Biochemist: What is the target, and where does the binder sit?

Structural biologist: It is a Nitrosopumilus output domain-containing protein from Nitrosarchaeum, possibly a single domain of it. The binder, a nanobody, sits against helices bearing both hydrophobic and charged side chains. All structures and binding outcomes here are computed predictions, not measurements.

Biochemist: Here are the sequences, numbered sequentially along each chain rather than by an antibody scheme.

Target: MRDFESGQSQKKYQDTISQTIETSLIDLYGINGYKSIIQAMMKECDKSEKEITGNYELFSSMIQRIFGKIGDSKILEPIKMEINKIQDINMISQT

Starting nanobody: DVQLQESGGGSVQAGGSLTLSCTASGLGLDFYNMGWYRQAPGKERELIATIYLNVLTEYKDSVQGRFIITRDNTGDNTKSTVTLQMNRLKPEDTAVYYCNTRYWSTGRSTWGQGTRVTVSS

Predicted complex (target, then binder):
Amino acid sequence: MRDFESGQSQKKYQDTISQTIETSLIDLYGINGYKSIIQAMMKECDKSEKEITGNYELFSSMIQRIFGKIGDSKILEPIKMEINKIQDINMISQT
Amino acid sequence: DVQLQESGGGSVQAGGSLTLSCTASGLGLDFYNMGWYRQAPGKERELIATIYLNVLTEYKDSVQGRFIITRDNTGDNTKSTVTLQMNRLKPEDTAVYYCNTRYWSTGRSTWGQGTRVTVSS
Repeated sequence: MRDFESGQSQKKYQDTISQTIETSLIDLYGINGYKSIIQAMMKECDKSEKEITGNYELFSSMIQRIFGKIGDSKILEPIKMEINKIQDINMISQT
Repeated sequence: DVQLQESGGGSVQAGGSLTLSCTASGLGLDFYNMGWYRQAPGKERELIATIYLNVLTEYKDSVQGRFIITRDNTGDNTKSTVTLQMNRLKPEDTAVYYCNTRYWSTGRSTWGQGTRVTVSS
């Protein structure tokens, strides 16, 4: 039973991360900015939107490849607080 | 490969404005960041403005607030036009200005031939 809940918790975690990234990028750069970033990542990784945005480590590494250092300050830092909250909640629910 | 064509250079009095244009042709331009560099006589070429995809801009401090980089891509990403609007020009802005493309932030780079800007005091 813990394996089922752990798997469902991981899917819920990934969906929450994906929603947060989408919402935050649209707020920061508009829907066209979000689409430009994500479509470039989808083409490079050959992955779906959710496979990228639901995997924060992959998403953040792709931001760094596309934008370099300015990706950290202009994209990753502004969303970091919301991402950290989700990661912290997920760690607590796994215990 | 990407091909670049620059235009818009010339001579202007201090305080004036100029608009530089760069047209990129190629495939997959939605994977390329574009920017402007300049090289003054006797100095090294320096990066002054970058537009990352069509999302973020970054400027060297010496041009921040005076220069504006913008970009327009065709829908099939085979042509891209990058513009540098240069306002409140100073004699120290005198240089040859180069358009540059790079695959994302670390990839292969292509340079234009340069366009000369002269700002008289």

How do they meet?

Structural biologist: Through the nanobody's binding loops. In CDR1, Asp30 forms a salt bridge with target Lys43. CDR2 lies against target Tyr29, Ile37, Phe67 and Ile70, while Trp104 in CDR3 rests against target Ala40, Glu44, Met62, Arg65 and Ile66. This is our first working design.

Biochemist: The first trial swaps Leu56 to Gly in CDR2 and Ser105 to Leu in CDR3. What happens?

Structural biologist: Predicted binding is greatly reduced, and no reliable pose emerges. Glycine removes the side chain touching target Tyr29, Phe67, Lys74 and Ile75, while leucine replaces a small residue hydrogen-bonded to the target backbone. Either could be responsible.

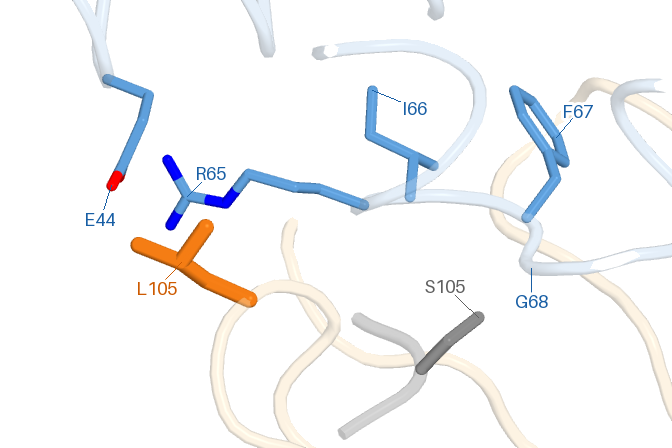
Ser105 to Leu on the earlier pose near target Glu44, Arg65 and Ile66, with the old side chain gray, the new orange and target residues blue. These views use one predicted model apiece and draw its polar contacts as dashes; the description keeps to bonds found in a majority of the models.

Biochemist: What about Gly28 to Asp and Asp30 to Pro, both in CDR1?

Structural biologist: The pair is predicted to improve binding and joins the working design. Asp28 takes over the salt bridge to target Lys43, while Pro30 makes no lasting contact. Binder Phe31 gains target Gln39, and Ser105 replaces Tyr103 in hydrogen-bonding to target Glu44, giving up some bonds to the backbone. The acid may be better placed, or proline may steady the loop.

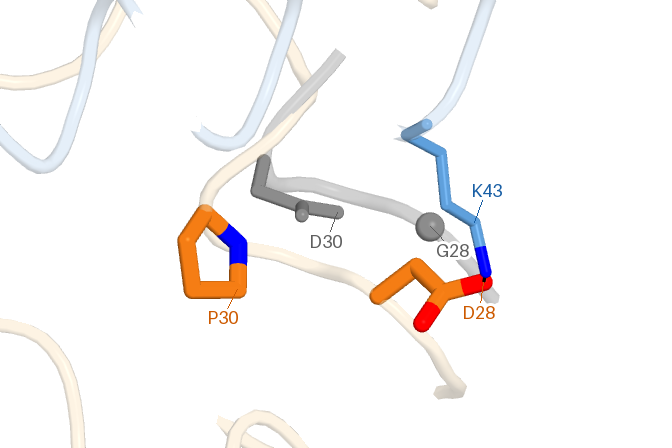
Gly28 to Asp and Asp30 to Pro, with target Lys43.

Biochemist: And Asp28 to Gly, with Tyr103 to Asp, Arg108 to Thr and Ser109 to Glu in CDR3?

Structural biologist: Predicted binding is reduced. The bridge to target Lys43 disappears, a plausible cause because the swapped CDR3 residues hardly meet the target. However, their shift toward negative charge could also matter.

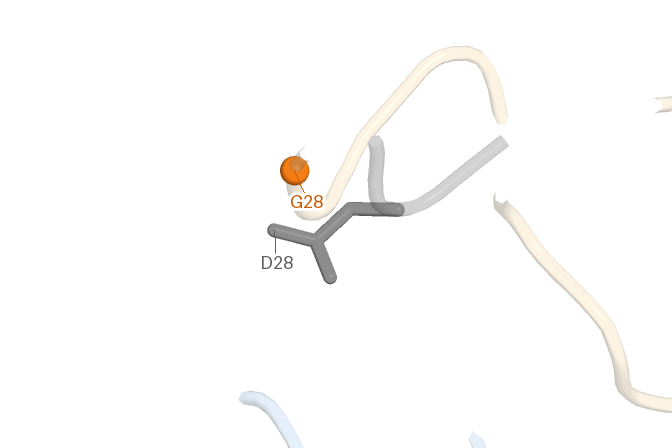
Asp28 to Gly, with the old binder laid onto the new pose.

Biochemist: How do Leu53 to Phe, Val55 to Tyr and Thr57 to Lys in CDR2 fare, alongside Tyr103 to Phe?

Structural biologist: They are predicted to be very damaging, leaving the nanobody's placement uncertain. In the working design, Leu53 touches target Ile66, and Val55 fits against target Tyr29, Gly33, Ile37 and Phe67. Aromatic rings may be too bulky there.

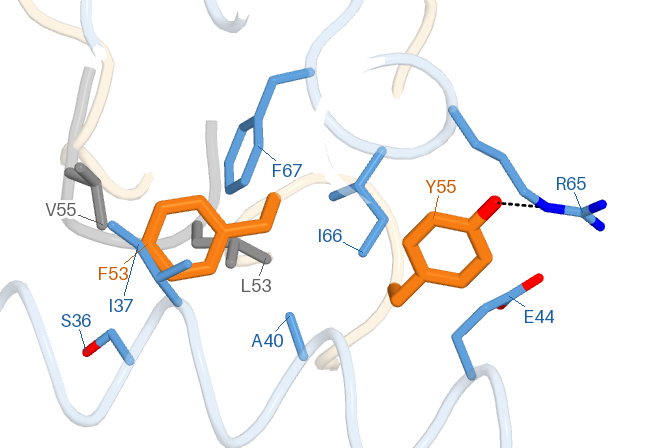
Leu53 to Phe and Val55 to Tyr, with target Ile37, Ile66 and Phe67.

Biochemist: Next come Phe31 to Tyr, Leu53 to Asn, Leu56 to Met and Ser105 to Tyr.

Structural biologist: These are predicted to impair binding severely. Without a trustworthy pose, I can only suggest reasons: asparagine puts a polar group where leucine meets target Ile66, and tyrosine may crowd serine's place beside target Glu44.

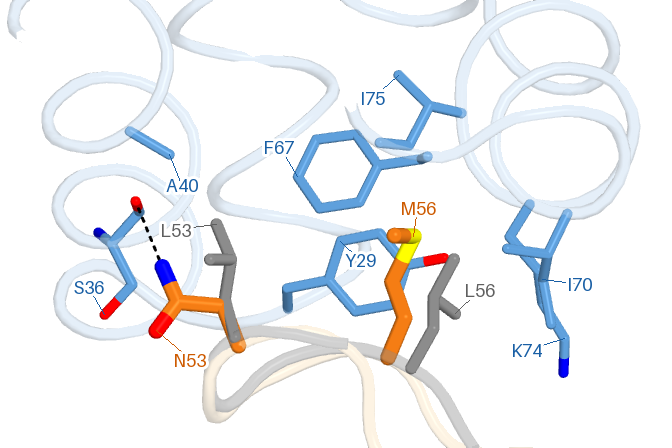
Leu56 to Met and Leu53 to Asn, with target Tyr29, Phe67 and Ile70.

Biochemist: What do Val55 to Met and Trp104 to Leu do?

Structural biologist: Predicted binding is sharply reduced, with no dependable arrangement of the complex. Trp104 spans target Ala40, Glu44, Met62, Arg65 and Ile66 and hydrogen-bonds to the Ala40 backbone. Leucine lacks both that breadth and the ring nitrogen, though the longer Met55 may contribute too.

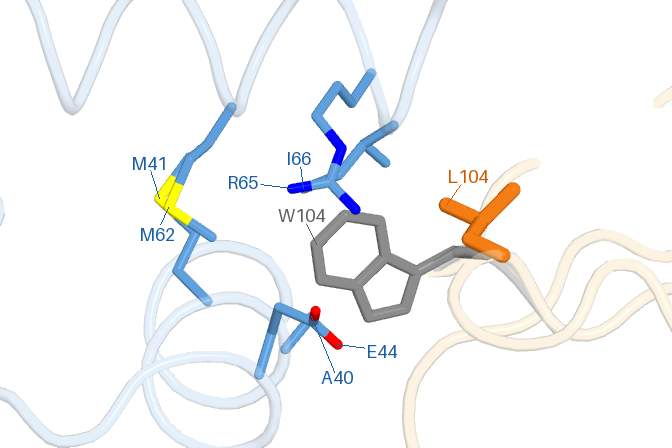
Trp104 to Leu on the earlier pose, with target Ala40, Glu44, Met62 and Ile66.

Biochemist: And Tyr52 to Phe in CDR2, with Trp104 to Ile?

Structural biologist: This trial is predicted to impair binding. Phe52 keeps tyrosine's contacts with target Phe67 and Ile70, whereas Ile104 retains only target Ile66. That points to the missing tryptophan as the likelier cause.

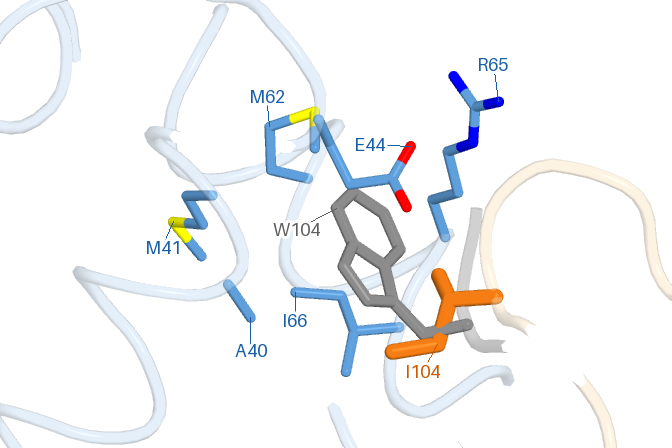
Trp104 to Ile, with target Ala40, Met62, Arg65 and Ile66.

Biochemist: What about Asn33 to His in CDR1, Leu56 to Ile and Thr57 to Ala?

Structural biologist: Predicted binding is improved, and the working design takes all three. His33 preserves the hydrogen bond to the backbone of target Ile66 and also presses against that residue. Ile56 keeps leucine's partners, Ala57 still only grazes target Ile70, and Ser105 loses its packing against target Glu44. Histidine's added contact may help, but it isn't tested alone.

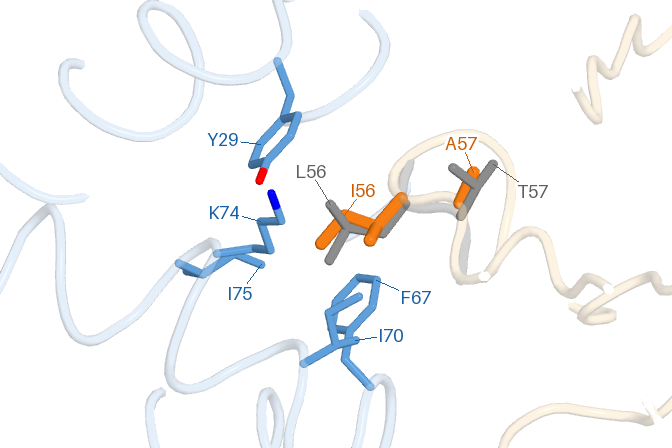
Leu56 to Ile and Thr57 to Ala, with target Tyr29, Phe67, Ile70 and Ile75.

Biochemist: Then Phe31 to Leu, Tyr52 to Asn and Ser105 to Arg?

Structural biologist: The combination is predicted to be highly damaging, and the pose shifts. Leu31 loses target Gln39 and Lys43, and Asn52 loses target Ile70. Arg105 forms a salt bridge with target Glu44 but approaches target Arg65, where repulsion may offset the attraction.

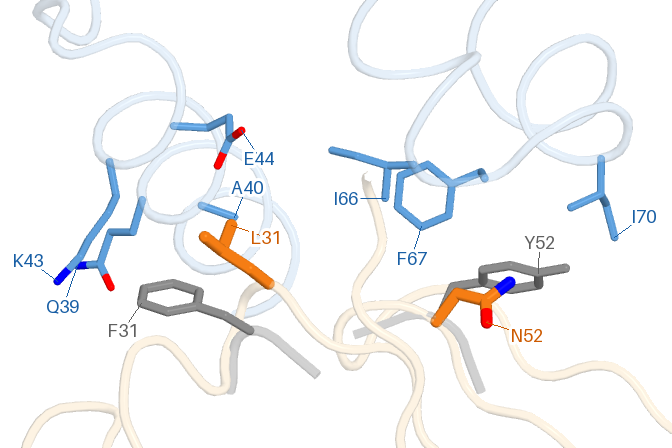
Phe31 to Leu and Tyr52 to Asn, with target Ala40, Lys43, Phe67 and Ile70.

Biochemist: This trial spans all three loops: Leu29 to Val, Asn54 to Asp, Arg102 to Tyr and Tyr103 to Asn.

Structural biologist: It is predicted to be advantageous and becomes the working design. Of the new residues, only Asp54 makes steady contact, a new hydrogen bond to target Ser36. Binder Pro30 now settles against target Gln39, Ala40 and Lys43, while Phe31 leaves the first two and Val55 leaves target Phe67. The other swaps might act through loop shape.

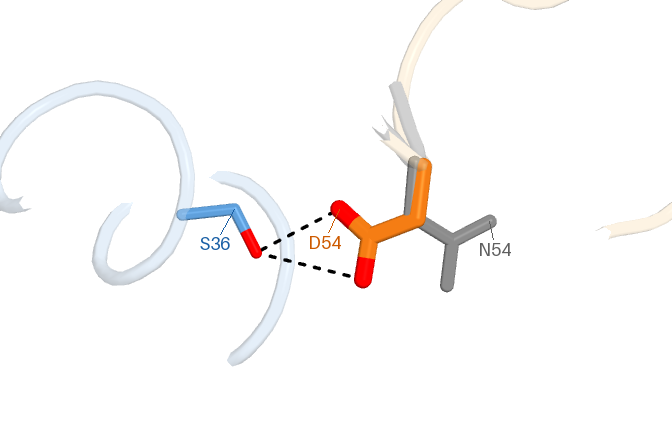
Asn54 to Asp, with target Ser36.

Biochemist: What follows from Phe31 to Ser and Leu53 to Ala?

Structural biologist: Predicted binding is greatly reduced. Phe31 lies against target Lys43 and Glu44, and Leu53 against target Ile66 and Phe67, but their small replacements scarcely reach the surface. Binder Ile56 also loses target Ile70. Poorer packing is the likely explanation.

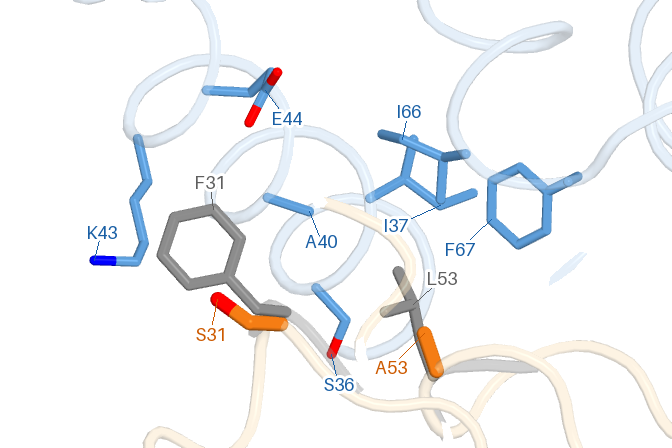
Leu53 to Ala and Phe31 to Ser, with target Lys43, Glu44, Ile66 and Phe67.

Biochemist: And Pro30 to Thr with Phe31 to Gln?

Structural biologist: Predicted binding is essentially unchanged, so the working design stays. Thr30 keeps target Gln39 and Ala40, while Gln31 merely brushes target Glu44. The ring at 31 thus seems dispensable here, which casts suspicion on Ala53 in the previous trial.

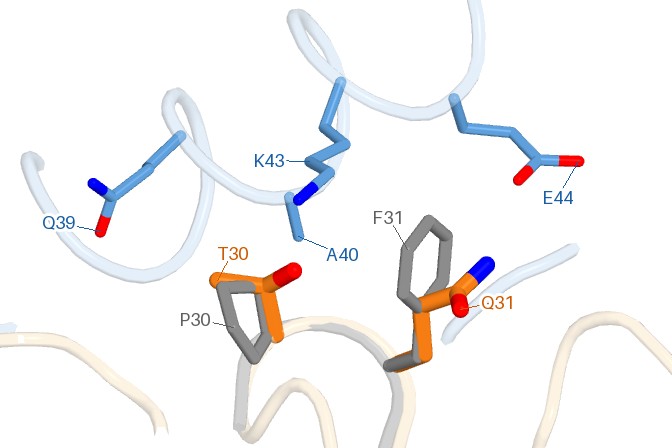
Pro30 to Thr and Phe31 to Gln, with target Gln39, Ala40, Lys43 and Glu44.

Biochemist: How about Asp28 to Asn and Tyr52 to Leu?

Structural biologist: They are predicted to impair binding heavily, and no convincing pose remains. Neutral asparagine cannot form the salt bridge to target Lys43, and leucine removes the ring lying against target Phe67 and Ile70. Their effects can't be separated.

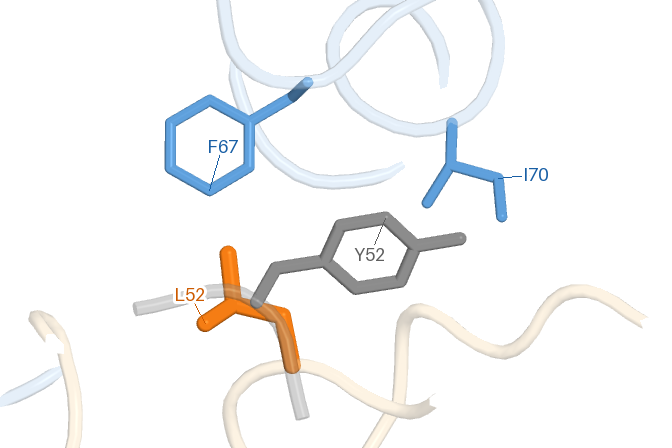
Tyr52 to Leu, with target Phe67 and Ile70.

Biochemist: Next are Pro30 to Tyr, Tyr52 to His, Leu53 to Phe and Glu58 to Ile.

Structural biologist: Predicted binding is strongly reduced. Yet Tyr30 adds target Ser36, Phe53 adds target Ser36, Ile37 and Ala40, and His52 and Ile58 keep the old partners. Meanwhile, binder Asp54, Val55 and His33 lose their respective hydrogen bond or packing with target Ser36, Ile37 and Ile66. The larger rings may displace their neighbours, so touching more surface need not help.

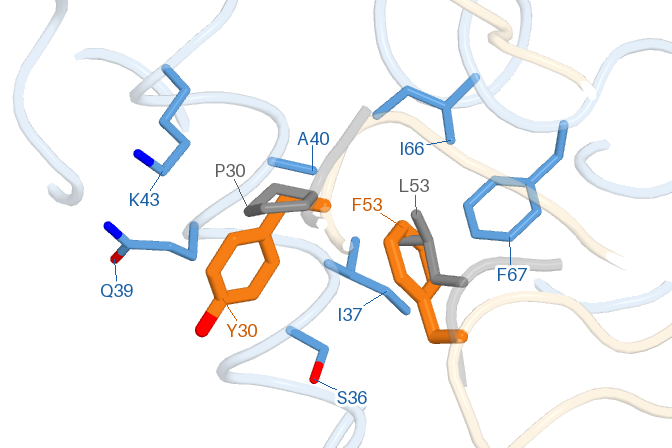
Leu53 to Phe and Pro30 to Tyr, with target Ser36, Ile37, Ala40 and Phe67.

Biochemist: What about His33 to Arg and Ser105 to Lys?

Structural biologist: The pair is predicted to be damaging. Arg33 gives up histidine's hydrogen bond and packing with target Ile66. Lys105 gains a salt bridge to target Glu44 but loses the backbone bond to target Arg65, and binder Asp28 loses its bridge to target Lys43. These long side chains may unsettle the fit.

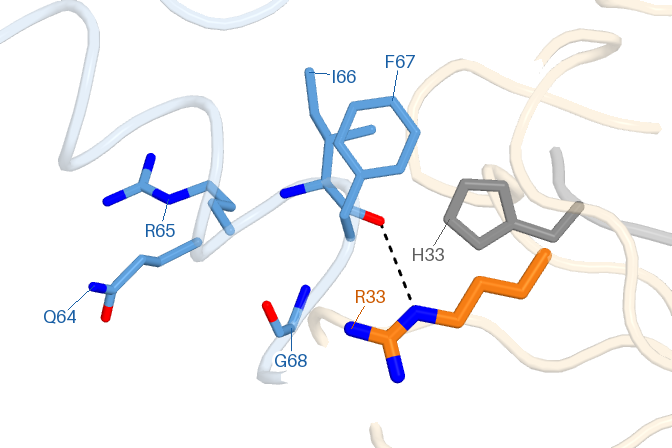
His33 to Arg, with target Arg65, Ile66, Phe67 and Gly68.

Biochemist: And Phe31 to Leu, Val55 to Pro and Ile56 to Leu?

Structural biologist: Predicted binding is much reduced, with no settled pose. Leucine serves at 56 in earlier working designs, and 31 can accept glutamine. I therefore suspect proline, which may distort CDR2 where valine meets target Tyr29, Gly33 and Ile37.

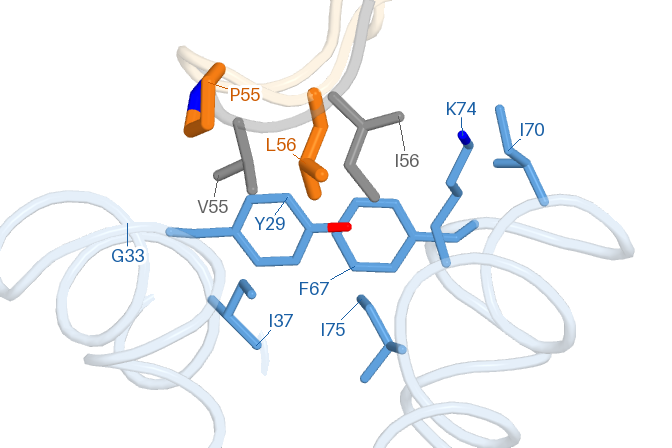
Ile56 to Leu and Val55 to Pro on the earlier pose, with target Tyr29, Gly33, Ile37 and Phe67.

Biochemist: What happens with Pro30 to Ser and Ile56 to Asp?

Structural biologist: They are predicted to be severely damaging, and the nanobody cannot be placed reliably. Aspartate would put a charge among target Tyr29, Phe67, Ile70 and Ile75. Burying it probably costs more than nearby target Lys74 could repay, though losing Pro30 may also count.

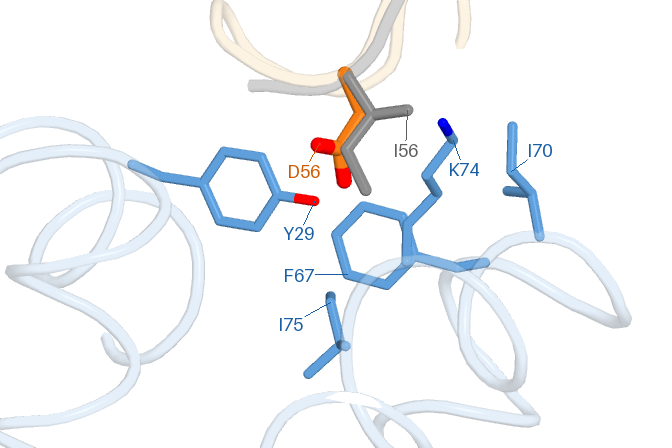
Ile56 to Asp on the earlier pose, with target Tyr29, Phe67, Ile70, Lys74 and Ile75.

Biochemist: And Asn103 to His, Arg108 to Val and Ser109 to Glu?

Structural biologist: These are predicted to be tolerated, with no clear gain, so the working design stands. None of these CDR3 positions holds the target before or after. Hydrogen bonds from binder Asn77 to target Gln39 and from Ser105 to target Arg65 disappear without evident cost.

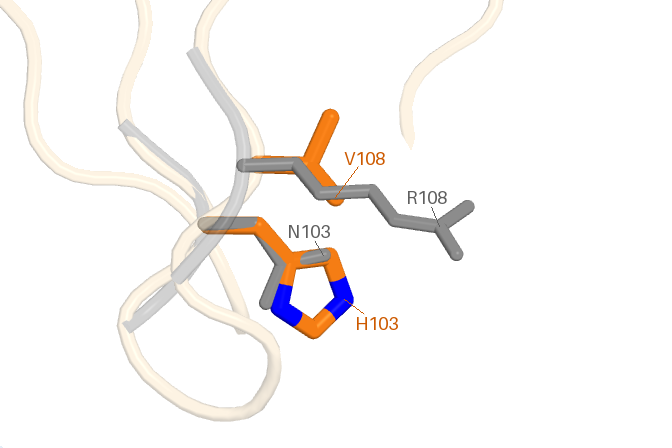
Asn103 to His and Arg108 to Val on the binder.

Biochemist: What about Phe31 to Met, Asp54 to Pro and Arg108 to Val?

Structural biologist: Predicted binding is drastically reduced, leaving no credible pose. Proline cannot make aspartate's hydrogen bond to target Ser36 and may bend CDR2. Val108 is tolerated in the previous trial, but Met31 could share the blame.

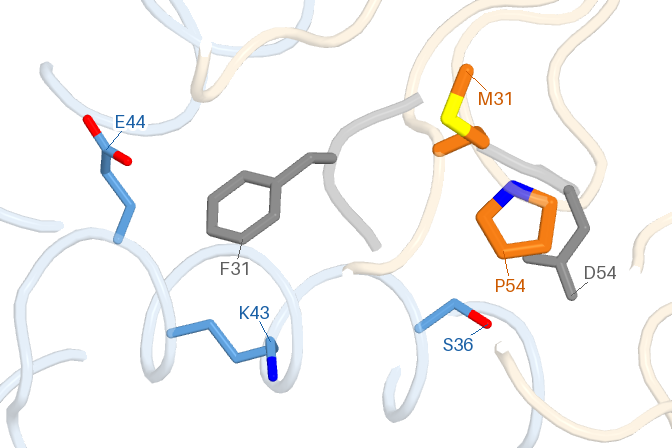
Phe31 to Met and Asp54 to Pro on the earlier pose, with target Ser36, Lys43 and Glu44.

Biochemist: Which design comes out best overall?

Structural biologist: The one from the tenth trial, with a confidently modelled interface and predicted binding greatly improved over the start. It carries Asp28, Val29, Pro30, His33, Asp54, Ile56, Ala57, Tyr102 and Asn103.

Its sequence is: DVQLQESGGGSVQAGGSLTLSCTASGLDVPFYHMGWYRQAPGKERELIATIYLDVIAEYKDSVQGRFIITRDNTGDNTKSTVTLQMNRLKPEDTAVYYCNTYNWSTGRSTWGQGTRVTVSS

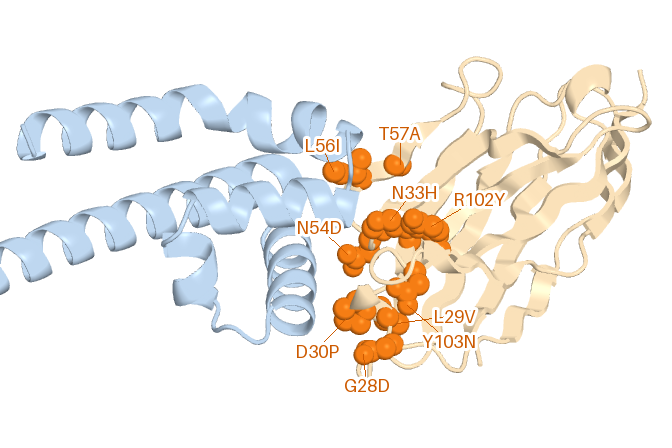
The final complex, with the target pale blue, the binder pale orange and side chains that differ from the start as orange spheres.

Biochemist: So what does this target want from a binder?

Structural biologist: The predictions favor a hydrophobic CDR2 over target Tyr29, Ile37, Ile66, Phe67 and Ile70: tyrosine or perhaps phenylalanine at 52, leucine at 53, valine at 55, and isoleucine or leucine at 56. In CDR3, they favor the broad ring of Trp104. Around that core, they pair binder Asp28 with target Lys43, His33 with the target's Ile66 backbone, Asp54 with target Ser36, and a small, polar Ser105 with target Glu44.

Binder positions 30, 31, 103, 108 and 109 allow some variation. The predictions disfavor designs with proline at 54 or 55, extra bulk at 53, 55 or 105, smaller side chains at 53 or 104, or glycine or aspartate at 56. Because every trial combines swaps, each single-position preference remains an inference.